The target is a response regulator receiver protein from Pleurocapsales.

Target sequence: MVPIKLLLIDDNQDNIILIEVALQRNTNWTVLTASNAIEGITKAEVEIPDVILLDLIMPDLDGLTVYDILKNNSFTRTIPIIFITAMVSTKVLNELEATDVAGIITKPFNTVTLASDISKMCGWNWNIFEKKNRLKTWEICEDEKKTNNFNFRIVPFLI

Starting minibinder sequence: SSEDEEEIDSALEKLLDEMVRAGGSPEENARKLRRTIDLVNGMRQIGLDTDLIIEVLDIGIRAVREGRDFEEASREAREVIRARAQ

Predicted complex (target, then binder):
Amino acid sequence: MVPIKLLLIDDNQDNIILIEVALQRNTNWTVLTASNAIEGITKAEVEIPDVILLDLIMPDLDGLTVYDILKNNSFTRTIPIIFITAMVSTKVLNELEATDVAGIITKPFNTVTLASDISKMCGWNWNIFEKKNRLKTWEICEDEKKTNNFNFRIVPFLI
Amino acid sequence: SSEDEEEIDSALEKLLDEMVRAGGSPEENARKLRRTIDLVNGMRQIGLDTDLIIEVLDIGIRAVREGRDFEEASREAREVIRARAQ
Repeated sequence: MVPIKLLLIDDNQDNIILIEVALQRNTNWTVLTASNAIEGITKAEVEIPDVILLDLIMPDLDGLTVYDILKNNSFTRTIPIIFITAMVSTKVLNELEATDVAGIITKPFNTVTLASDISKMCGWNWNIFEKKNRLKTWEICEDEKKTNNFNFRIVPFLI
Repeated sequence: SSEDEEEIDSALEKLLDEMVRAGGSPEENARKLRRTIDLVNGMRQIGLDTDLIIEVLDIGIRAVREGRDFEEASREAREVIRARAQ
């Protein structure tokens, strides 16, 4: 199977590295990144990725505006776009429903299912190797939930 | 495991102590620490091991002790994550 070329557009460098690593550990995909809207639009036109993962909230040019630009460009309008966002309000979801996006992924995302979720939203075949790795990783994540592994002693002092 | 959580908490506490000793403003130190905690939580959520998390925290600790720029240290940490996460 030809490796998937994914473009991630997100202005948060920590989000970029976390998503990049999550996909690279579980797939043979090529992950391209852009840290701002202009860079992202330019790379989409040049690289013609198989899918664009687009942060909805960016400080200078929001993701809905980037979506409109990409869909009005003859080179990029057929590329499936998936929004990734921490915002899940009913208002935001209704606005996204008016678009022709391939899907929406909320943060924090499930690293075990990230690649398969993207593939499903785009209508791609799911390979057996990725399914087996997902099940193994899921078991690890369940064990960590049972051990309360998301809280540190220092965090209470900041809240 | 609880040993891993204790080790990570200890490294975060050390980073906070170094930030206070270095004399940055409390507001700026809190922002940097919060971003660091968010990165560590994200690394755990995607299954990166504790040794890598400690290595990233050690980069931050050394950078603060040496008076190095936070963005430079953050870039170094991201390069280490990319290299070691295979």

All structures and binding changes here are computational predictions, not laboratory observations.

## Variant 1

Q: Would D9L with N41V be a step backward for this binder?

A: No, the prediction is a step forward. Neither Asp9 in helix 1 nor Asn41 in helix 2 holds a lasting contact. In a shifted pose, Leu9 meets target Trp138 and Ile154, and Val41 also reaches Trp138. Nonpolar side chains plausibly suit this greasy patch, though their contributions can't be separated. This variant becomes the incumbent, the design that further substitutions build on.

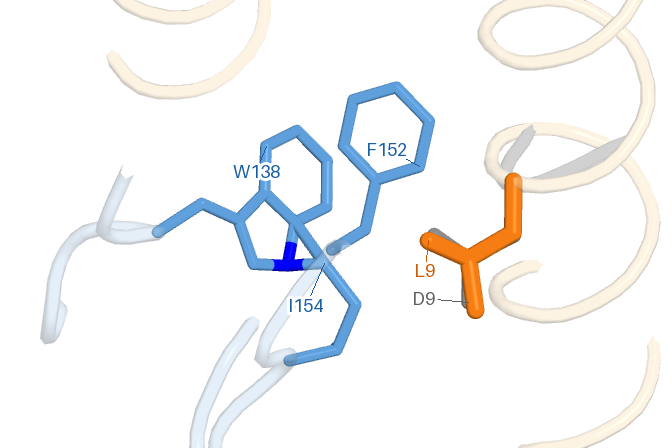
D9L near target Trp138, Phe152 and Ile154, with the old binder overlaid on the new pose (old side chain gray, new orange, target blue). Only one of the repeated predictions is pictured each time, with dashes for its possible hydrogen bonds; the text goes by what most predictions agree on, which may be fewer bonds.

## Variant 2

Q: How would you describe the impact of E27L, Q45R and I46V on binding?

A: Negative, the model suggests, so the incumbent stays. Position 27 remains out of contact, while Arg45 engages target Pro108, Thr111 and Leu135 more than Gln45 does. The smaller Val46 gains a backbone hydrogen bond to target Arg25 but loses Leu18, and binder Leu48 leaves Arg25. The lost packing may outweigh the gains.

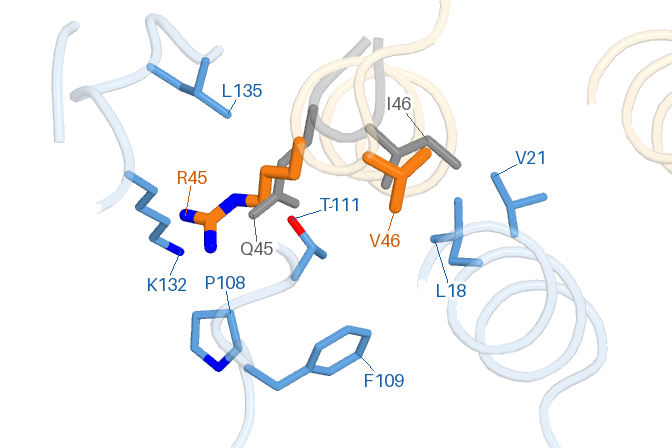
I46V and Q45R amid target Leu18, Val21, Pro108, Thr111 and Leu135.

## Variant 3

Q: Suppose someone swaps in L9I, Q45R and L48M. Is that an upgrade?

A: No, a predicted downgrade, and it is dropped. In the incumbent, Leu9 rests on target Trp138 and Ile154, Gln45 grazes Thr111 and Leu135, and the loop residue Leu48 leans on Arg25. The variant can't be placed reliably, so there are no new contacts to explain the loss.

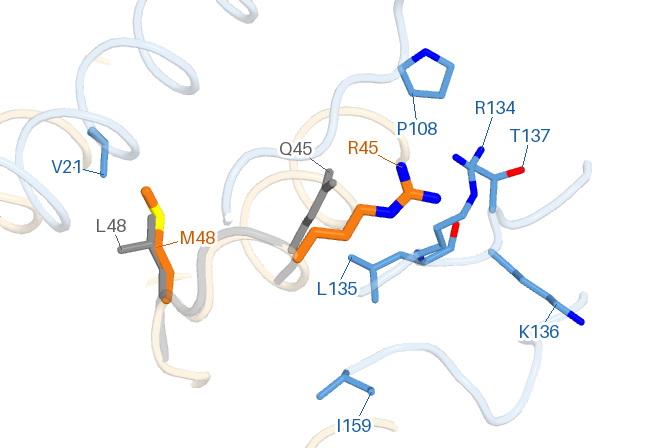
Q45R and L48M overlaid on the earlier pose, near target Val21, Pro108 and Leu135.

## Variant 4

Q: Do S25V and I81A make the binder bind better?

A: No, predicted binding is far worse, and both are discarded. Binder Ser25 sits in a loop without a stable contact, whereas Ile81 in helix 4 lies against target Ile17. Alanine may be too short to keep that packing, but no trustworthy pose emerges to confirm it.

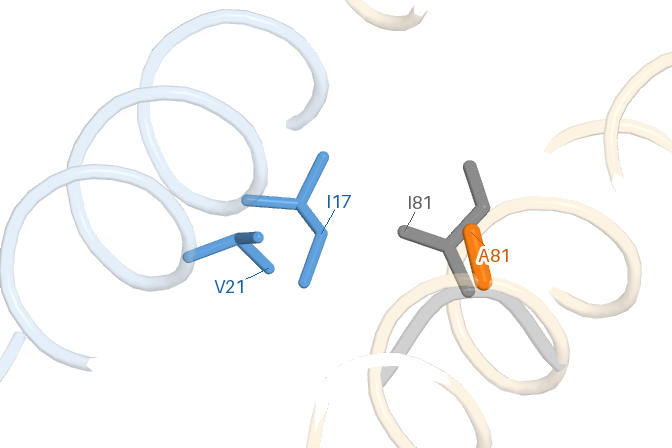
I81A overlaid on the earlier pose, beside target Ile17 and Val21.

## Variant 5

Q: Would I46L set this binder back?

A: Yes, modelled binding worsens, so Ile46 stays. Leucine touches the same target residues, Leu18, Val21, Ala22 and Thr111, and adds a backbone hydrogen bond to Arg25. Binder Leu48, however, slips off Arg25. The different branching may disturb the local fit.

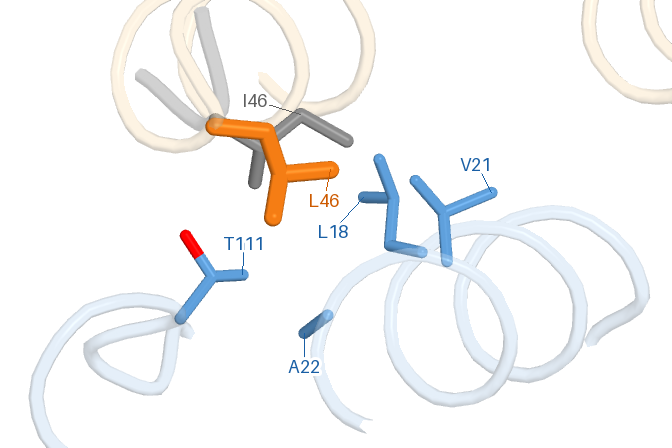
I46L against target Leu18, Val21, Ala22 and Thr111.

## Variant 6

Q: What is the impact of V40L, G42A and R44G?

A: Strongly negative, by prediction, and none is kept. These helix 2 positions only brush target Trp138, Leu18 and Leu135, respectively, and the variant finds no dependable pose. Added bulk could crowd the interface, or the new glycine could loosen the helix.

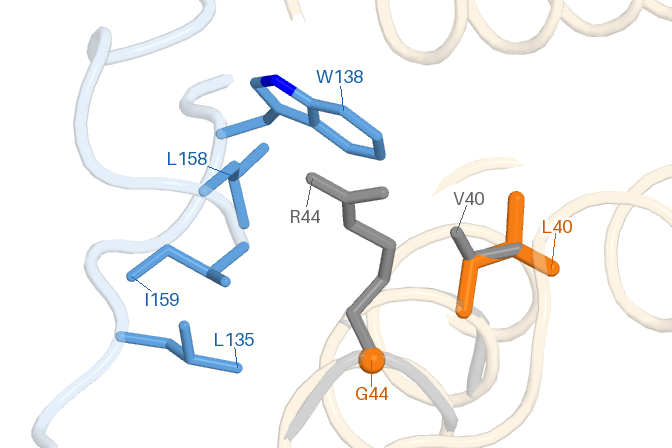
R44G and V40L overlaid on the earlier pose, near target Leu135 and Trp138.

## Variant 7

Q: Suppose G60K goes in. Is that an upgrade for binding?

A: Yes, a predicted upgrade, and it joins the incumbent. Neither glycine nor lysine at this helix 3 position holds on to the target here, so contacts don't explain the gain. Lysine favors helices more than glycine does and may steady the fold.

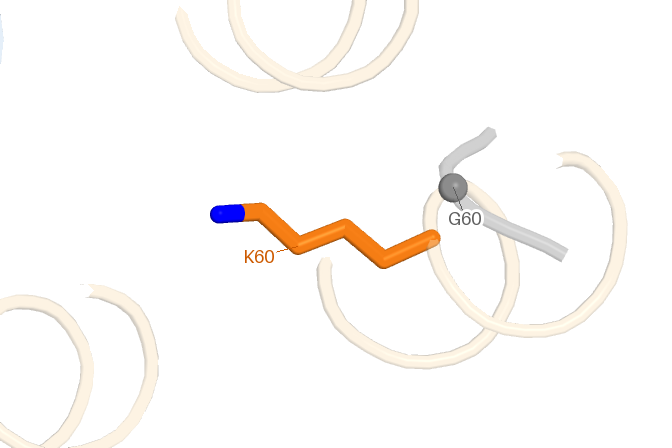
G60K, with no target residue close enough to draw.

## Variant 8

Q: Do L9S, R35S and A85Q improve binding?

A: Yes, computed binding rises sharply, and all three carry forward. Ser9 trades leucine's packing for a hydrogen bond to target Trp138. In helix 2, Ser35 hydrogen-bonds to target Asn12 and Asp14, where Arg35 merely skims Asp14. In helix 4, Gln85 largely gives up alanine's hold on target Val21 and Arg25.

Binder Leu12, Glu13 and Leu16 also settle onto the target's Phe150 and Phe152 patch, while Arg78 and Ile81 lose contacts. The small serines may let helices 1 and 2 sit closer.

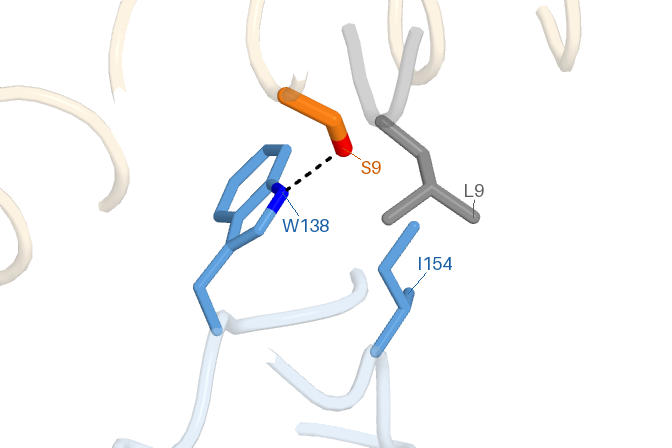
L9S beside target Trp138 and Ile154.

## Variant 9

Q: Would E5N, I46S and A77G be a step backward?

A: Yes, a large one in the model, so the incumbent stands. Asn5 loses glutamate's salt bridge to target Lys136. Ser46 keeps the backbone hydrogen bond to target Arg25 but none of isoleucine's packing, and Gly77 drops a faint contact with Ile17. The pose shifts, and losing both charge pairing and nonpolar cover probably contributes to the decline.

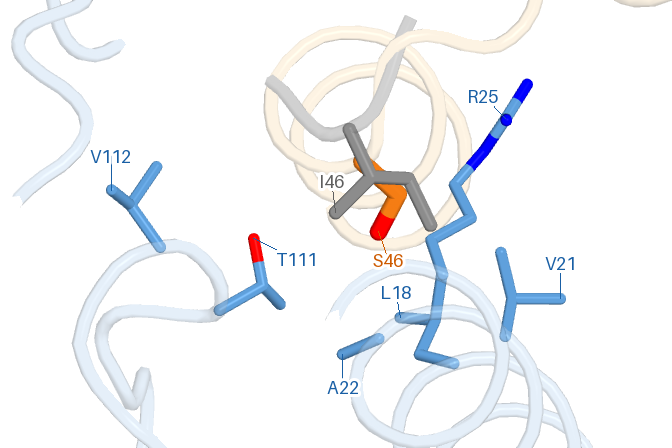
I46S among target Val21, Ala22, Arg25 and Thr111.

## Variant 10

Q: How would you describe the effect of S35K, Q45E and Q85A?

A: Very negative, as computed, and the set is rejected. Lys35 forfeits serine's hydrogen bonds to target Asn12 and Asp14. Glu45, lacking glutamine's side-chain donor, retains only a backbone hydrogen bond to target Thr111 and leaves Leu135. The pose shifts, and Ala85's renewed packing on target Val21 apparently can't compensate.

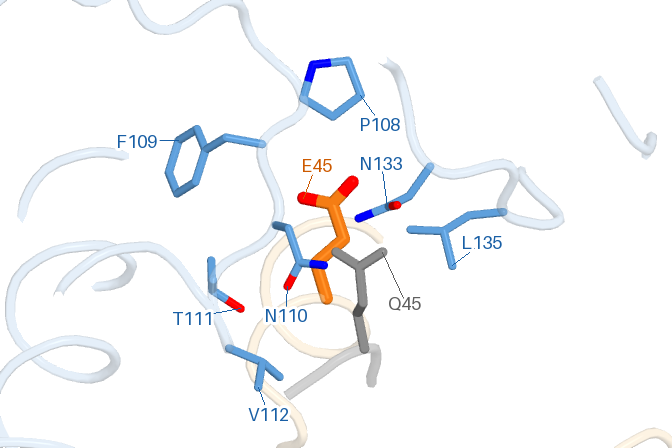
Q45E near target Pro108, Thr111 and Leu135.

## Variant 11

Q: Suppose someone swaps in L12M. Would that be an upgrade?

A: No, the prediction is more of a wash, and Leu12 stays. Methionine keeps target Phe152 but lets go of Trp138, while binder Leu48 picks up target Val21. Either nonpolar side chain seems adequate here.

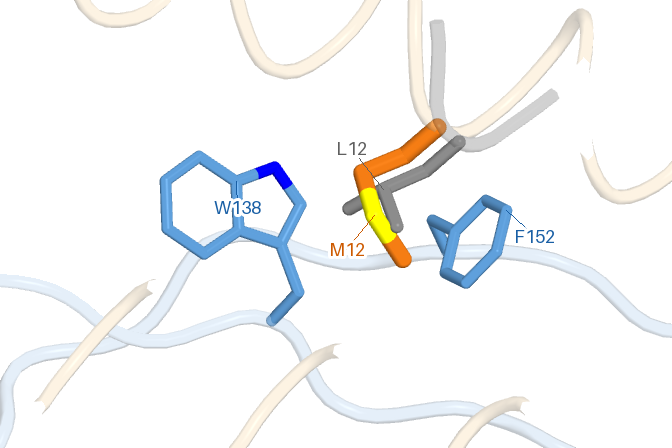
L12M beside target Trp138 and Phe152.

## Variant 12

Q: Do I46L, R78A and Q85A make the binder bind better?

A: Yes, predicted binding goes up, giving a new incumbent. Leu46 keeps target Val21, Ala22 and Thr111 but releases Arg25. Ala85 restores packing on target Val21 and a backbone hydrogen bond to Arg25. Ala78 sheds arginine's links to target Ile16, Glu20 and Thr33 but stays on Ile17, now joined by binder Ile81 and Arg82.

Smaller side chains may seat helix 4 better. Since I46L alone hurts an earlier design, it could be a passenger here.

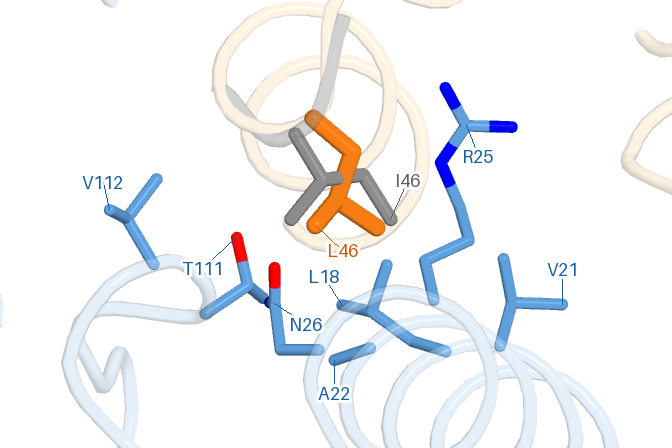
I46L among target Val21, Ala22, Arg25 and Thr111.

## Variant 13

Q: Would A30P, L39F and I81V move this binder backward?

A: Yes, binding is expected to worsen, so they are set aside. Pro30 loses alanine's contact with target Phe150, and proline may distort helix 2. Phe39 adds target Ile17 to leucine's Asp14 and Leu18, but binder Ser35 loses its hydrogen bond to Asp14. Val81 still reaches target Ile17.

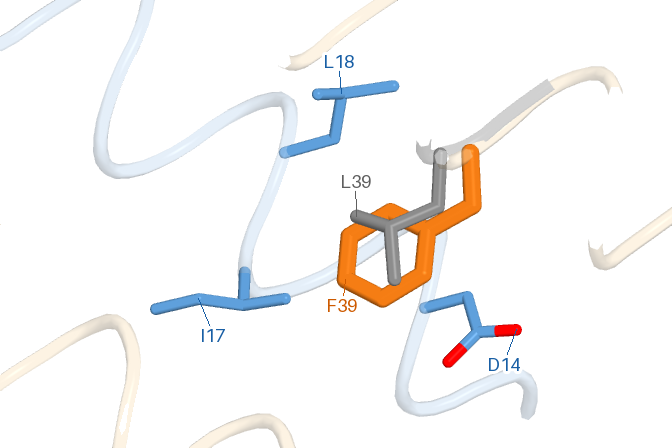
L39F against target Asp14, Ile17 and Leu18.

## Variant 14

Q: What impact does R75I have on binding?

A: Negligible, according to the model, and Arg75 remains. Both side chains rest against target Gln13 from helix 4, which suggests that this contact doesn't need a charge.

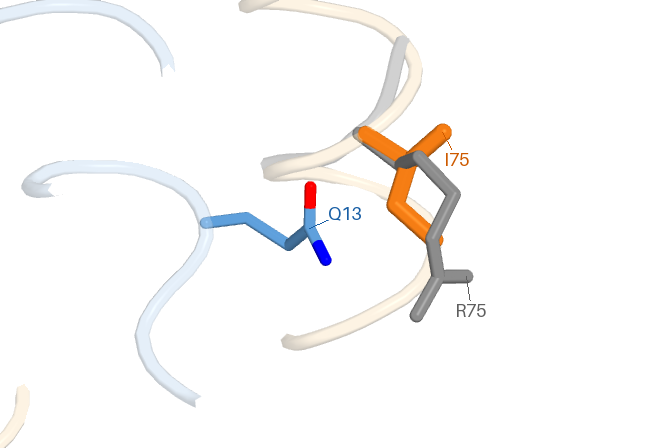
R75I beside target Gln13.

## Variant 15

Q: Suppose E5G, A30G and L39F go in together. Is that an upgrade?

A: No, a steep predicted downgrade, and the incumbent holds. Gly5 abandons the salt bridge to target Lys136, and Gly30 comes off Phe150. Phe39 again adds target Ile17, but the pose shifts and binder Ser9 and Leu16 lose their holds on Trp138 and Phe152, respectively. The glycines probably cost helix stability as well as contacts.

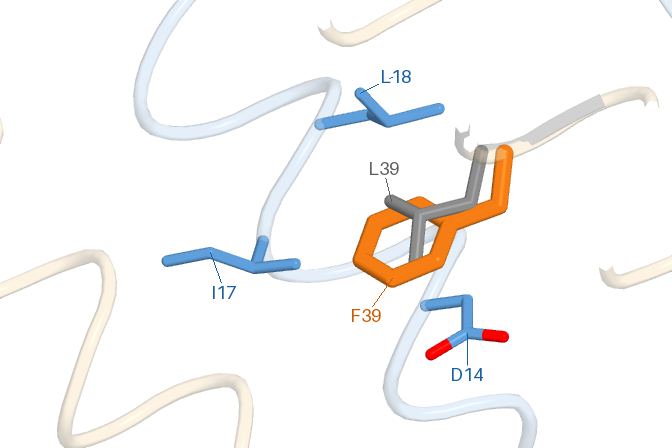
L39F near target Asp14, Ile17 and Leu18, with the old binder overlaid on the new pose.

## Variant 16

Q: Does M43I improve binding?

A: No, computed binding stays about the same, and Met43 is retained. Either side chain only grazes target Leu18 from helix 2. Elsewhere, binder Leu48 gains target Arg25 while binder Pro26 loses Phe150, perhaps an even trade.

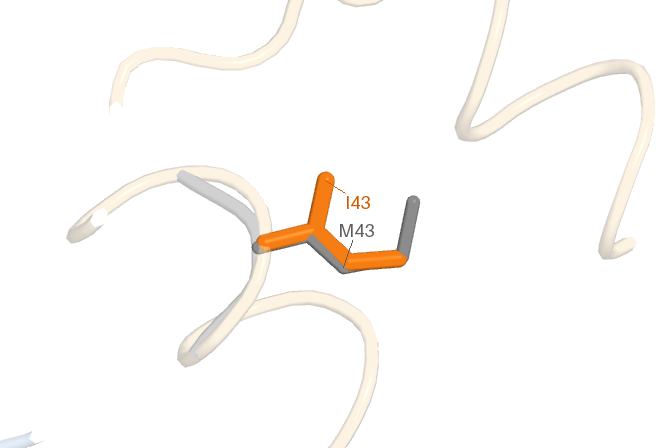
M43I, with no target residue near enough to show.

## What this target wants

The best design is variant 12, predicted to bind far better than the start. It carries D9S, R35S, N41V, I46L, G60K and R78A.

Final sequence: SSEDEEEISSALEKLLDEMVRAGGSPEENARKLRSTIDLVVGMRQLGLDTDLIIEVLDIKIRAVREGRDFEEASREAAEVIRARAQ

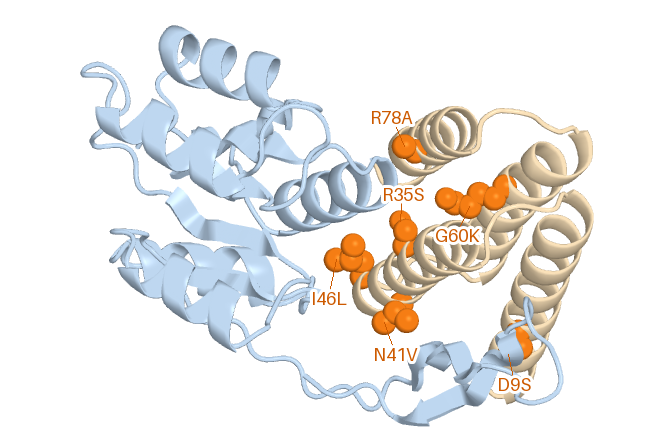
The final complex, with the target pale blue, the binder pale orange and side chains that differ from the start as orange spheres.

The predictions favor nonpolar cover over two target surfaces. Binder Ile8, Leu12, Leu16, Ala30, Leu33, Ile37, Val40 and Val41 cover the strand aromatics Trp138, Phe150 and Phe152. Binder Leu39, Leu46, Ile81 and the small Ala78 and Ala85 line the target helix bearing Ile17, Leu18, Val21 and Ala22.

Around these, the model favors matched polar partners: small hydroxyls at binder Ser9 for target Trp138 and at Ser35 for Asn12 and Asp14, plus a neutral amide at Gln45 for Thr111. In the final complex, binder Glu5, Lys60 and Arg82 form salt bridges with target Lys136, Asp14 and Glu20, respectively.

The predictions disfavor new glycine or proline in the binder's helices, a charge at position 45, phenylalanine at 39, and smaller side chains at 46 or 81. Those warnings all come from combined substitutions, so each one's individual cost remains uncertain.